The target is a DUF1795 domain-containing protein from Cyanobacteriota. Its site combines an exposed beta-strand edge, the face of a neighbouring helix and the loops beside them.

Target sequence: MISVSACAANPPLNNWKIYQNPRYGFTFPYPDQWQAQPPPENQDGQIFSHPDRPEIQIQGFAQSQVELNGLHDGSNFITNQGIKGLLTPTLETTTSRLTLRIYSNQVYYVWEGRSPSSEFAQYYPLFEQIAREYTIP

The starting design was this 70-residue minibinder: MTKENRKKLKEFIEIYEKFLEALEKMVRESGVGEDLQLIFRANFGEKLDAEVTLEELKELIEELKEKAAQ

Computed backbone of the complex, before any changes:
């Protein structure tokens, strides 16, 4: 559905690429025109930015050997892979974000989409859709 | 409240009402989101930092509207 007043309609799904993290094996889709930032030296994750709006980003990172201190019981979301996670919107003054947290086999995975708060309603469906397609090995 | 802070507060309210509408639609269509705990952080001369459910966010927005109308 497309509305002129809401040029915020979700982007088409058929123009996607899949990122697979070489260190931890997690994957998520990203829009094919979004640009990968240089990865960190330790290869623990990746950031992709909207090509015209670099403040609009998605990213995924992971950390091994994390001891779970009660975080496991906070799941409210199940990915299409069937993995339980905690999905949390954070609504802030300037930047808002949607964060997916998954703990599995002593690895803590964090995926996040963020945008200016004034546009977060527009991007939220895209971010949730990507979070649904997040996978772990 | 200063005039500038009241303007900031009104801008916040508009932004978050648009987000609430989008979230309620997604909850209605898919069921995802009804169980969300949302983190809400705002500063309009007074700092607000809260973790809220969808229903609590609705109540908070109404309180902020009343504050903006004073």
């Amino acid at each position: 559905m497309i509305s002129v007043s809401a040029c915020a309609a979700n982007p088409p799904l058929n123009n996607w690429k899949i990122y697979q993290n070489p260190r931890y094996g997690f994957t998520f889709p990203y829009p094919d025109q979004w640009q990968a930032q240089p990865p960190p030296e330790n290869q623990d994750g990746q950031i992709f930015s909207h090509p015209d709006r670099p403040e609009i980003q998605i990213q995924g990172f992971a950390q091994s050997q994390v001891e779970l201190n009660g975080l496991h019981d906070g799941s409210n979301f199940i990915t299409n892979q069937g993995i339980k996670g905690l999905l949390t919107p954070t609504l802030e003054t300037t930047t808002s974000r949607l964060t997916l947290r998954i703990y599995s086999n002593q690895v803590y995975y964090v995926w996040e989409g963020r945008s200016p708060s004034s546009e977060f309603a527009q991007y939220y469906p895209l971010f949730e859709q990507i979070a649904r397609e997040y996978t772990i090995p | 409240m200063t005039k500038e802070n009241r303007k900031k507060l009104k801008e916040f309210i508009e932004i978050y009402e648009k987000f609430l509408e989008a979230l309620e639609k997604m909850v209605r269509e898919s069921g995802v989101g009804e169980d969300l705990q949302l983190i809400f952080r705002a500063n309009f001369g007074e700092k607000l930092d809260a973790e809220v459910t969808l229903e609590e966010l609705k109540e908070l927005i109404e309180e902020l509207k009343e504050k903006a109308a004073q």

The structures and binding effects here were computed, not measured, and may be mistaken.

In the starting model, binder Ile39 and Arg41 paired with the target strand through backbone hydrogen bonds to Pro89 and Leu91. The binder's first helix lay alongside, with Phe19 reaching target Pro89, Leu91, Phe120, Ala121 and Tyr124. Each mutant was built on, and compared with, the best design so far, which I'll call the incumbent.

The predicted consequence of L23G was much weaker binding. Binder Leu23 had rested against target Tyr124, and without it the binder could not be placed reliably. Glycine removes a hydrophobic side chain and also tends to destabilize a helix, so either effect could have been responsible.

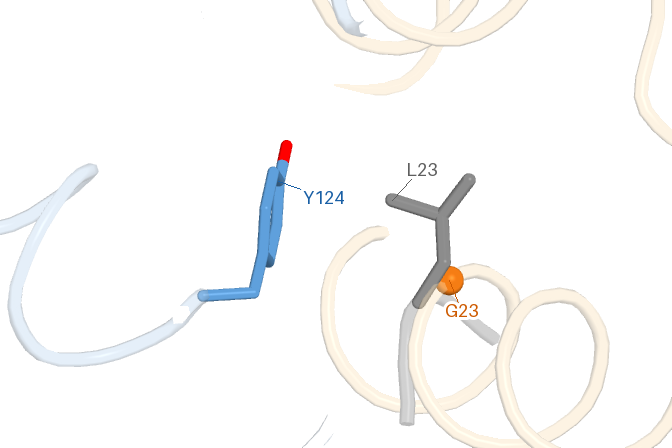
L23G overlaid on the earlier pose beside target Tyr124, with the old side chain gray, the new residue orange and the target blue. These views use one predicted model apiece and draw its polar contacts as dashes; the discussion ignores those that don't recur across predictions.

The I39F mutant's modelled grip was far looser than before. Binder Ile39 had lain against target Thr88 and Thr90 while its backbone paired with the strand, but the mutant had no dependable bound arrangement. Isoleucine branches at its beta carbon, a shape well suited to strands, and a bulky ring may have fitted less well.

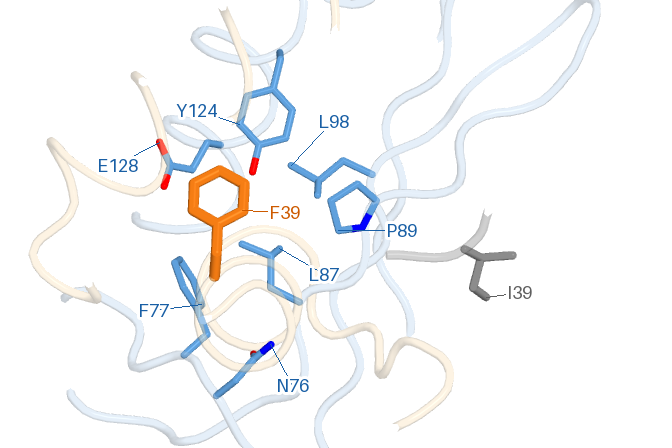
I39F overlaid on the earlier pose, with target residues including Leu87, Pro89 and Tyr124.

When L38Y was applied, contact with the target was expected to weaken sharply. Binder Leu38 had touched target Pro89, whereas the mutant's docking was too uncertain to interpret. Tyrosine was possibly too large or too polar for that space.

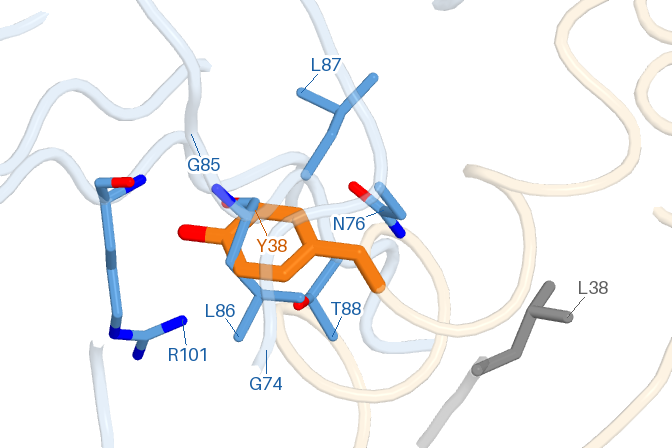
L38Y overlaid on the earlier pose, with target residues including Asn76, Leu87 and Thr88.

R41G resulted in a large loss of predicted binding. Binder Arg41 had supplied a backbone hydrogen bond to target Leu91 and a salt bridge to Glu92. No trustworthy complex emerged with glycine, which lacks the charge and may also have left the strand too flexible to pair.

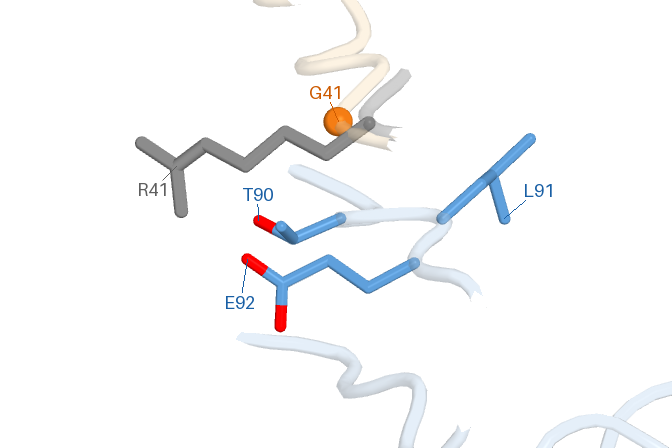
R41G with target Thr90, Leu91 and Glu92.

The L38I mutant's computed hold was far tighter, and it replaced the starting design as the incumbent. Binder Ile38 kept leucine's contact with target Pro89 and added Leu91, although binder Phe19 lost touch with target Ala121. The two side chains are isomers, so the gain probably came from shape: branching nearer the backbone could both favor the strand and cover this hydrophobic patch better.

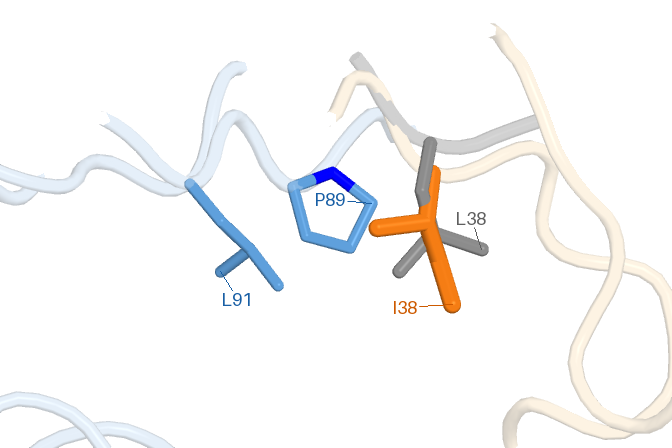
L38I with target Pro89 and Leu91.

With I39Y applied, binding was predicted to fall steeply. Binder Tyr39 still met target Thr88 and Thr90 and kept the backbone bonds to Pro89 and Leu91, so the contacts did not explain the loss. Taken with the phenylalanine swap, it suggested that this position preferred a beta-branched residue to an aromatic one.

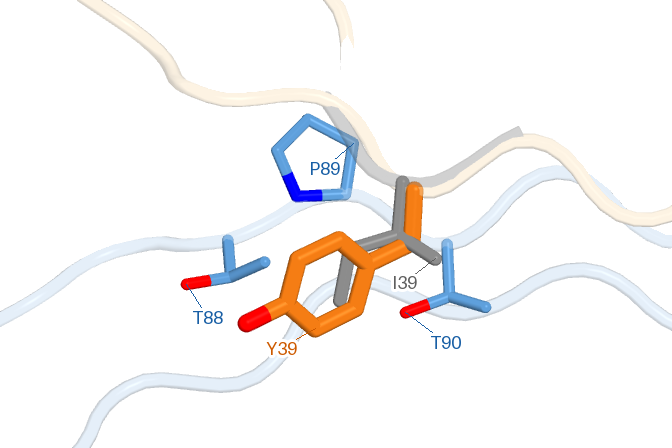
I39Y with target Thr88, Pro89 and Thr90.

The consequence of A22V was stronger predicted binding, and the swap was carried forward with L38I. Binder Ala22 had reached only target Ala121, while valine also reached Pro125. A little extra nonpolar surface against the target helix apparently outweighed two losses at target Glu92: the hydrogen bond from binder Tyr16 to its backbone, and close packing by binder Arg41.

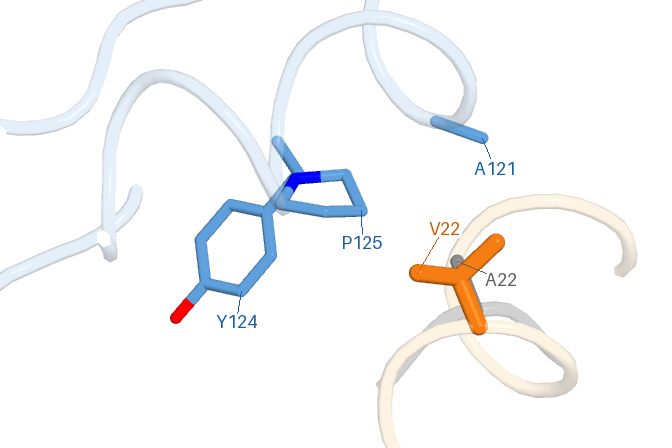
A22V with target Ala121, Tyr124 and Pro125.

The R41N mutant's predicted grip was about as tight as before, so the incumbent stayed. Asparagine gave up the salt bridge to target Glu92 and the incumbent's backbone bond to Thr93, but kept the one to Leu91. Binder Val32 also picked up target Phe77. The charge thus looked dispensable here, hinting that glycine's earlier problem lay more in backbone flexibility.

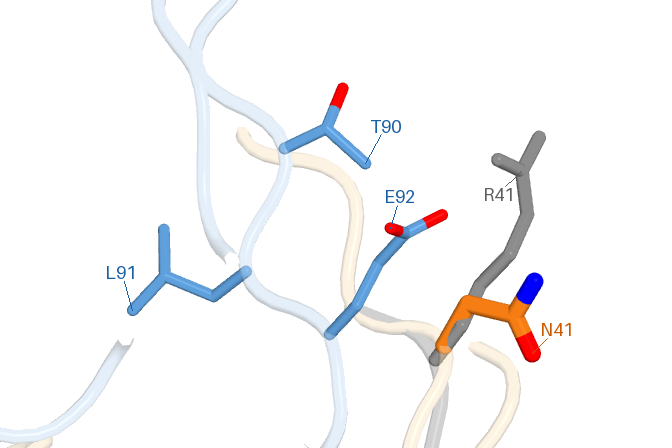
R41N with target Thr90, Leu91 and Glu92.

When Q37Y was introduced, the association was expected to become much weaker. Binder Gln37, in the loop just before the strand, had only grazed target Asn76, Thr88 and Pro89, and the mutant found no convincing position on the target. Such light contacts did not account for so large an effect, though the ring may have disturbed the loop's shape.

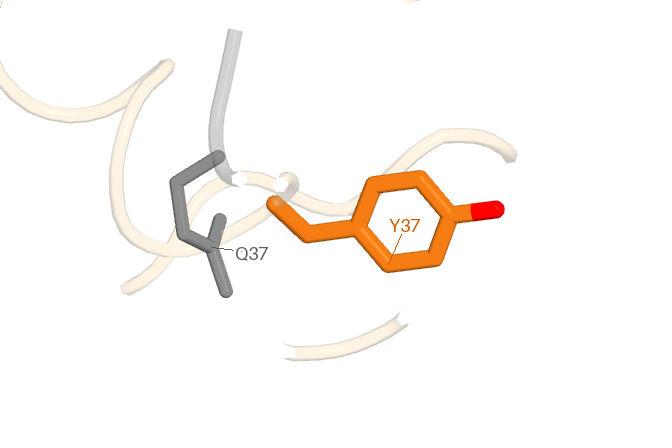
Q37Y on the binder, with no target residue near enough to draw.

D35P led to greatly weakened binding in the prediction. Binder Asp35 had leaned on target Asn76, which proline hardly reached. Elsewhere, binder Val32 lost target Glu128, while binder Arg41 regained its packing against target Glu92. Proline restricts the backbone and plausibly forced the loop into a less suitable path.

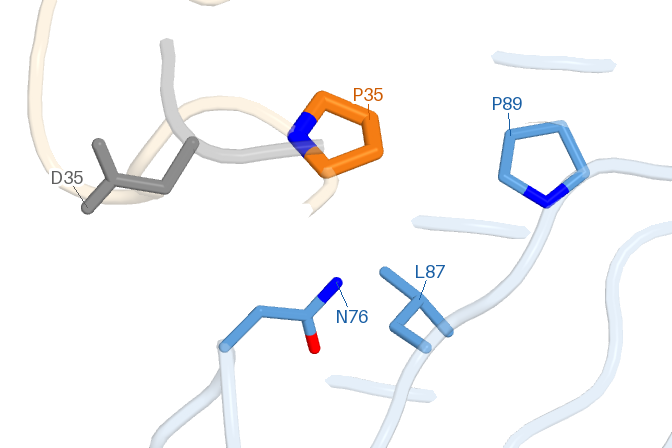
D35P with target Asn76, Leu87 and Pro89.

The L36P mutant's modelled hold was much looser than the incumbent's. Binder Leu36 had covered target Leu87 and Pro89, but proline left both and merely brushed Asn76. Binder Val32 again came away from target Glu128. The likely cost was the loss of a hydrophobic anchor, perhaps compounded by strain in the loop.

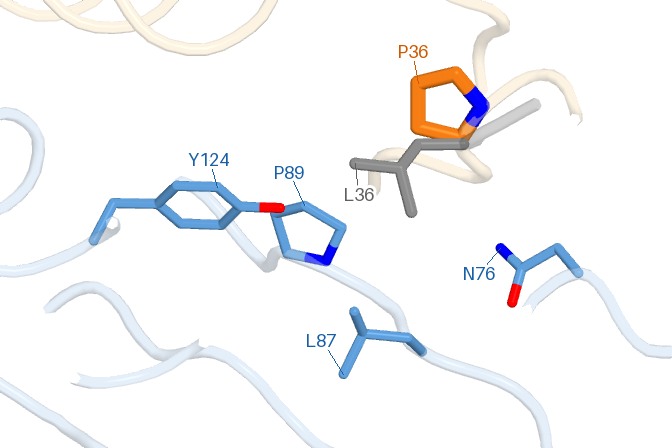
L36P with target Asn76, Leu87, Pro89 and Tyr124.

With V32I in place, binding was expected to persist essentially unchanged. This binder loop position exchanged its contact with target Glu128 for contacts with Phe77 and Arg132. The extra methyl group seemed to shift the packing without improving it, and valine was retained.

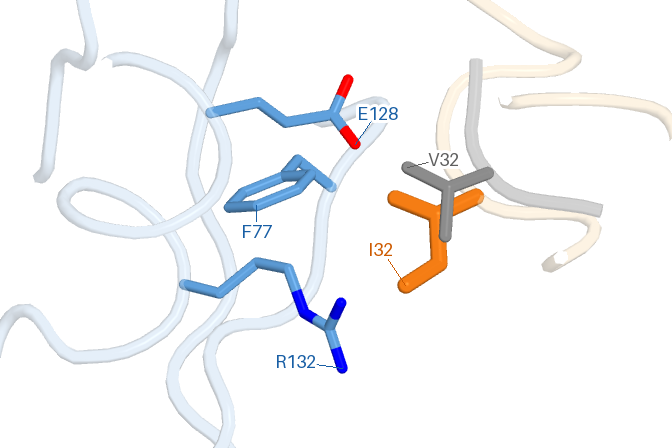
V32I with target Phe77, Glu128 and Arg132.

The computed effect of F40V was strengthened binding, and this mutant became the incumbent. Both side chains touched target Leu91. Binder Arg41 recovered its packing against target Glu92 but lost its backbone bond to Thr93, and binder Ile15 lost target Ser118. That mixture offered no clear explanation, although compact, beta-branched valine may have let the strand sit more comfortably.

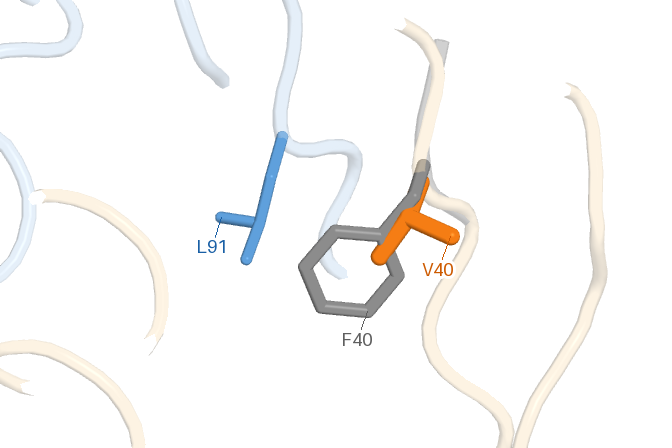
F40V with target Leu91.

The D35G mutant's predicted grip was neither appreciably tighter nor looser, and the swap was not kept. In this incumbent, binder Asp35 only skimmed target Asn76, as did glycine. Since the side chain could go at little cost, proline's earlier penalty more likely came from its backbone constraint than from removing aspartate.

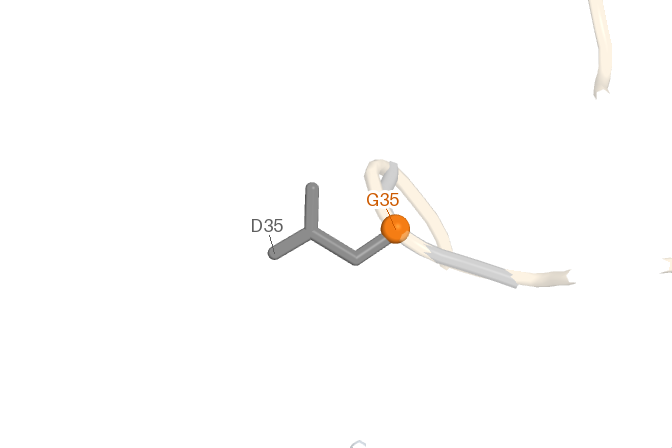
D35G on the binder, with no target residue near enough to draw.

When I38V was applied, modelled binding held about steady, leaving isoleucine in place. Binder Val38 reached the same target residues, Pro89 and Leu91, despite being a carbon smaller. Alongside the leucine and tyrosine results, this suggested that beta branching mattered more here than added bulk.

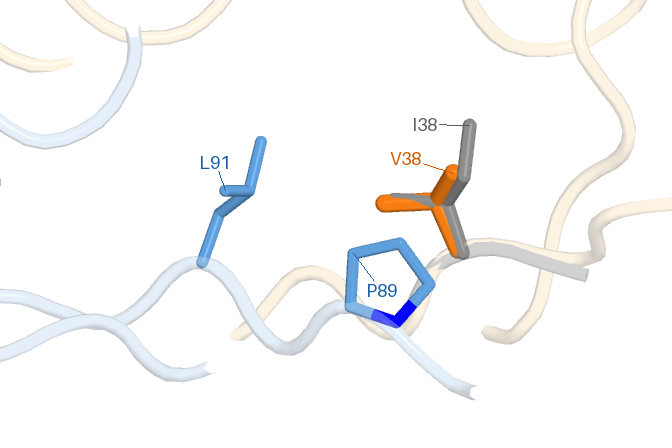
I38V with target Pro89 and Leu91.

The consequence of M26W was weaker predicted binding. Binder Met26 had stretched across target Tyr124, Pro125 and Glu128. Tryptophan kept the latter two but lost Tyr124, and binder Val32 lost target Glu128. A flexible methionine could probably follow this helical surface more closely than a broad, rigid ring.

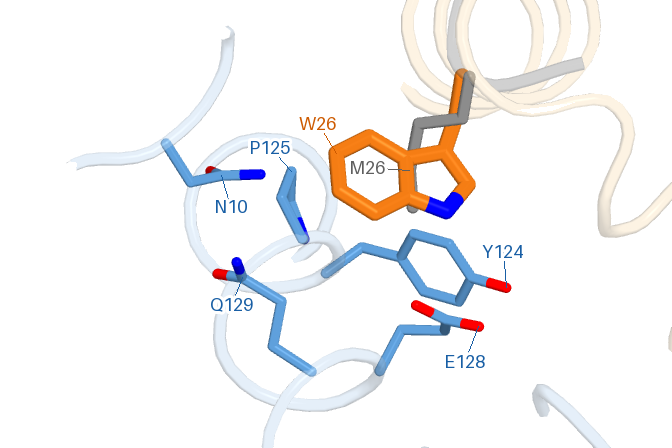
M26W with target residues including Tyr124, Pro125 and Glu128.

The F12Y mutant's computed hold roughly matched the incumbent's, so it was not adopted. Binder Tyr12 stayed against target Thr93, as phenylalanine had, and added a hydrogen bond to it. Such a bond can yield little when it replaces bonds to water, which may have been the case here.

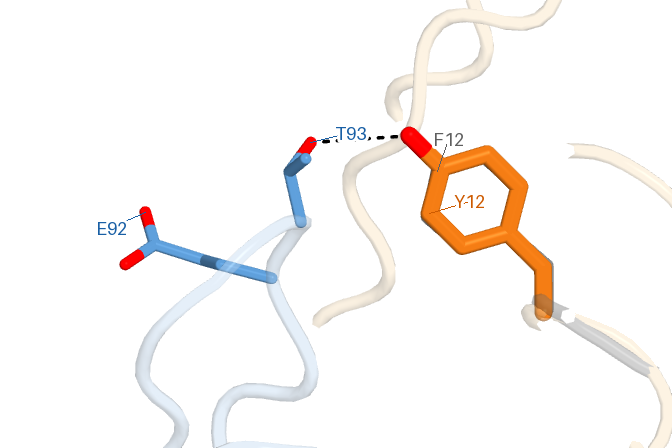
F12Y with target Glu92 and Thr93.

With F12N applied, affinity was expected to remain about the same, and phenylalanine stayed. Binder Asn12 both touched and hydrogen-bonded to target Thr93, which binder Ile15 now reached too. A small polar residue doing as well as either aromatic implied that the position did not need a ring.

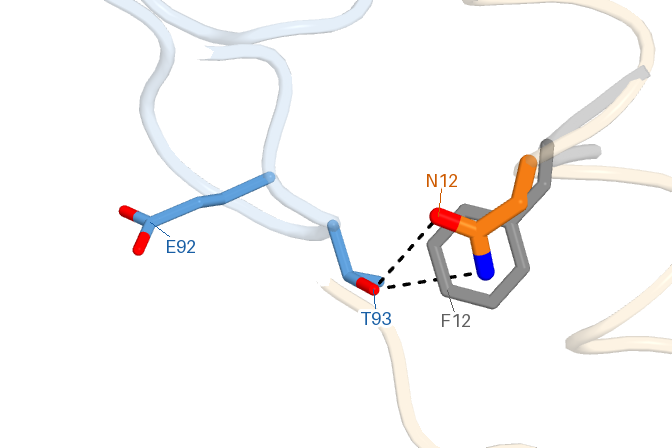
F12N with target Glu92 and Thr93.

K18I brought a drop in predicted binding. Binder Lys18 had scarcely reached target Ser118 and Ala121, whereas isoleucine settled against Ala121. Binder Ile15 and Phe19 regained target Ser118 and Ala121 respectively, and binder Tyr16 recovered its bond to the target Glu92 backbone. However, binder Phe19 lost target Pro89 and binder Val40 lost target Leu91. Those hydrophobic contacts on the strand were seemingly worth more than everything gained.

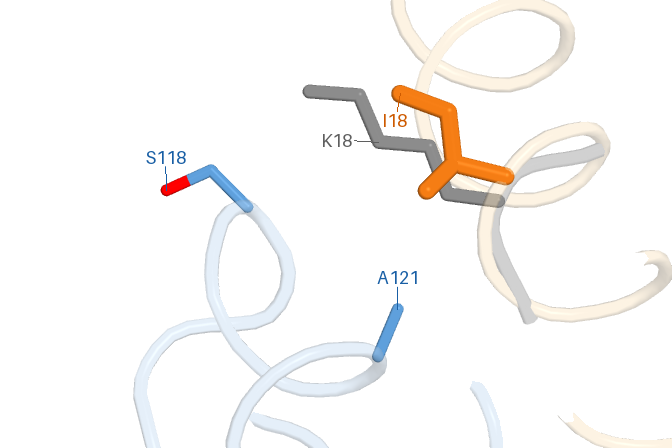
K18I with target Ser118 and Ala121.

The best design overall was L38I+A22V+F40V, which had a confidently modelled interface and far better predicted binding than the start.

Final sequence: MTKENRKKLKEFIEIYEKFLEVLEKMVRESGVGEDLQIIVRANFGEKLDAEVTLEELKELIEELKEKAAQ

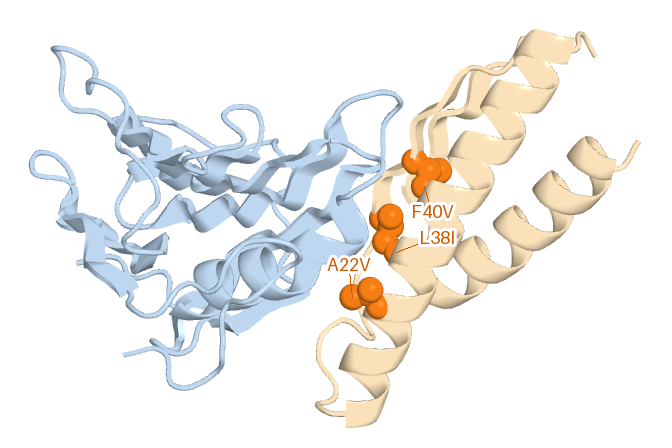
The whole final complex, with the target pale blue, the binder pale orange and the side chains changed by L38I+A22V+F40V as orange spheres.

For this target, the predictions favored a binder strand that paired with the backbone of target Pro89 and Leu91 and carried beta-branched hydrophobic side chains: isoleucine or valine at binder position 38, isoleucine at 39 and valine at 40. Position 41 accepted arginine or asparagine, so its backbone pairing appeared to matter more than its salt bridge.

Around that strand, they favored closely fitted nonpolar cover. Binder Leu36 lay over target Leu87 and Pro89, while a small valine at binder position 22 and a flexible methionine at 26 followed the target helix. Binder Tyr16 and Phe19 both met target Leu91, with Phe19 bridging to Phe120 and Tyr124, though neither was varied. Binder positions 12 and 32 tolerated the alternatives tried.

The swaps to avoid, going by the predictions, were aromatic rings at binder positions 37 to 39, tryptophan at 26, proline at 35 or 36, glycine at 23 or 41, and isoleucine at 18, where new contacts came at the expense of those with target Pro89 and Leu91.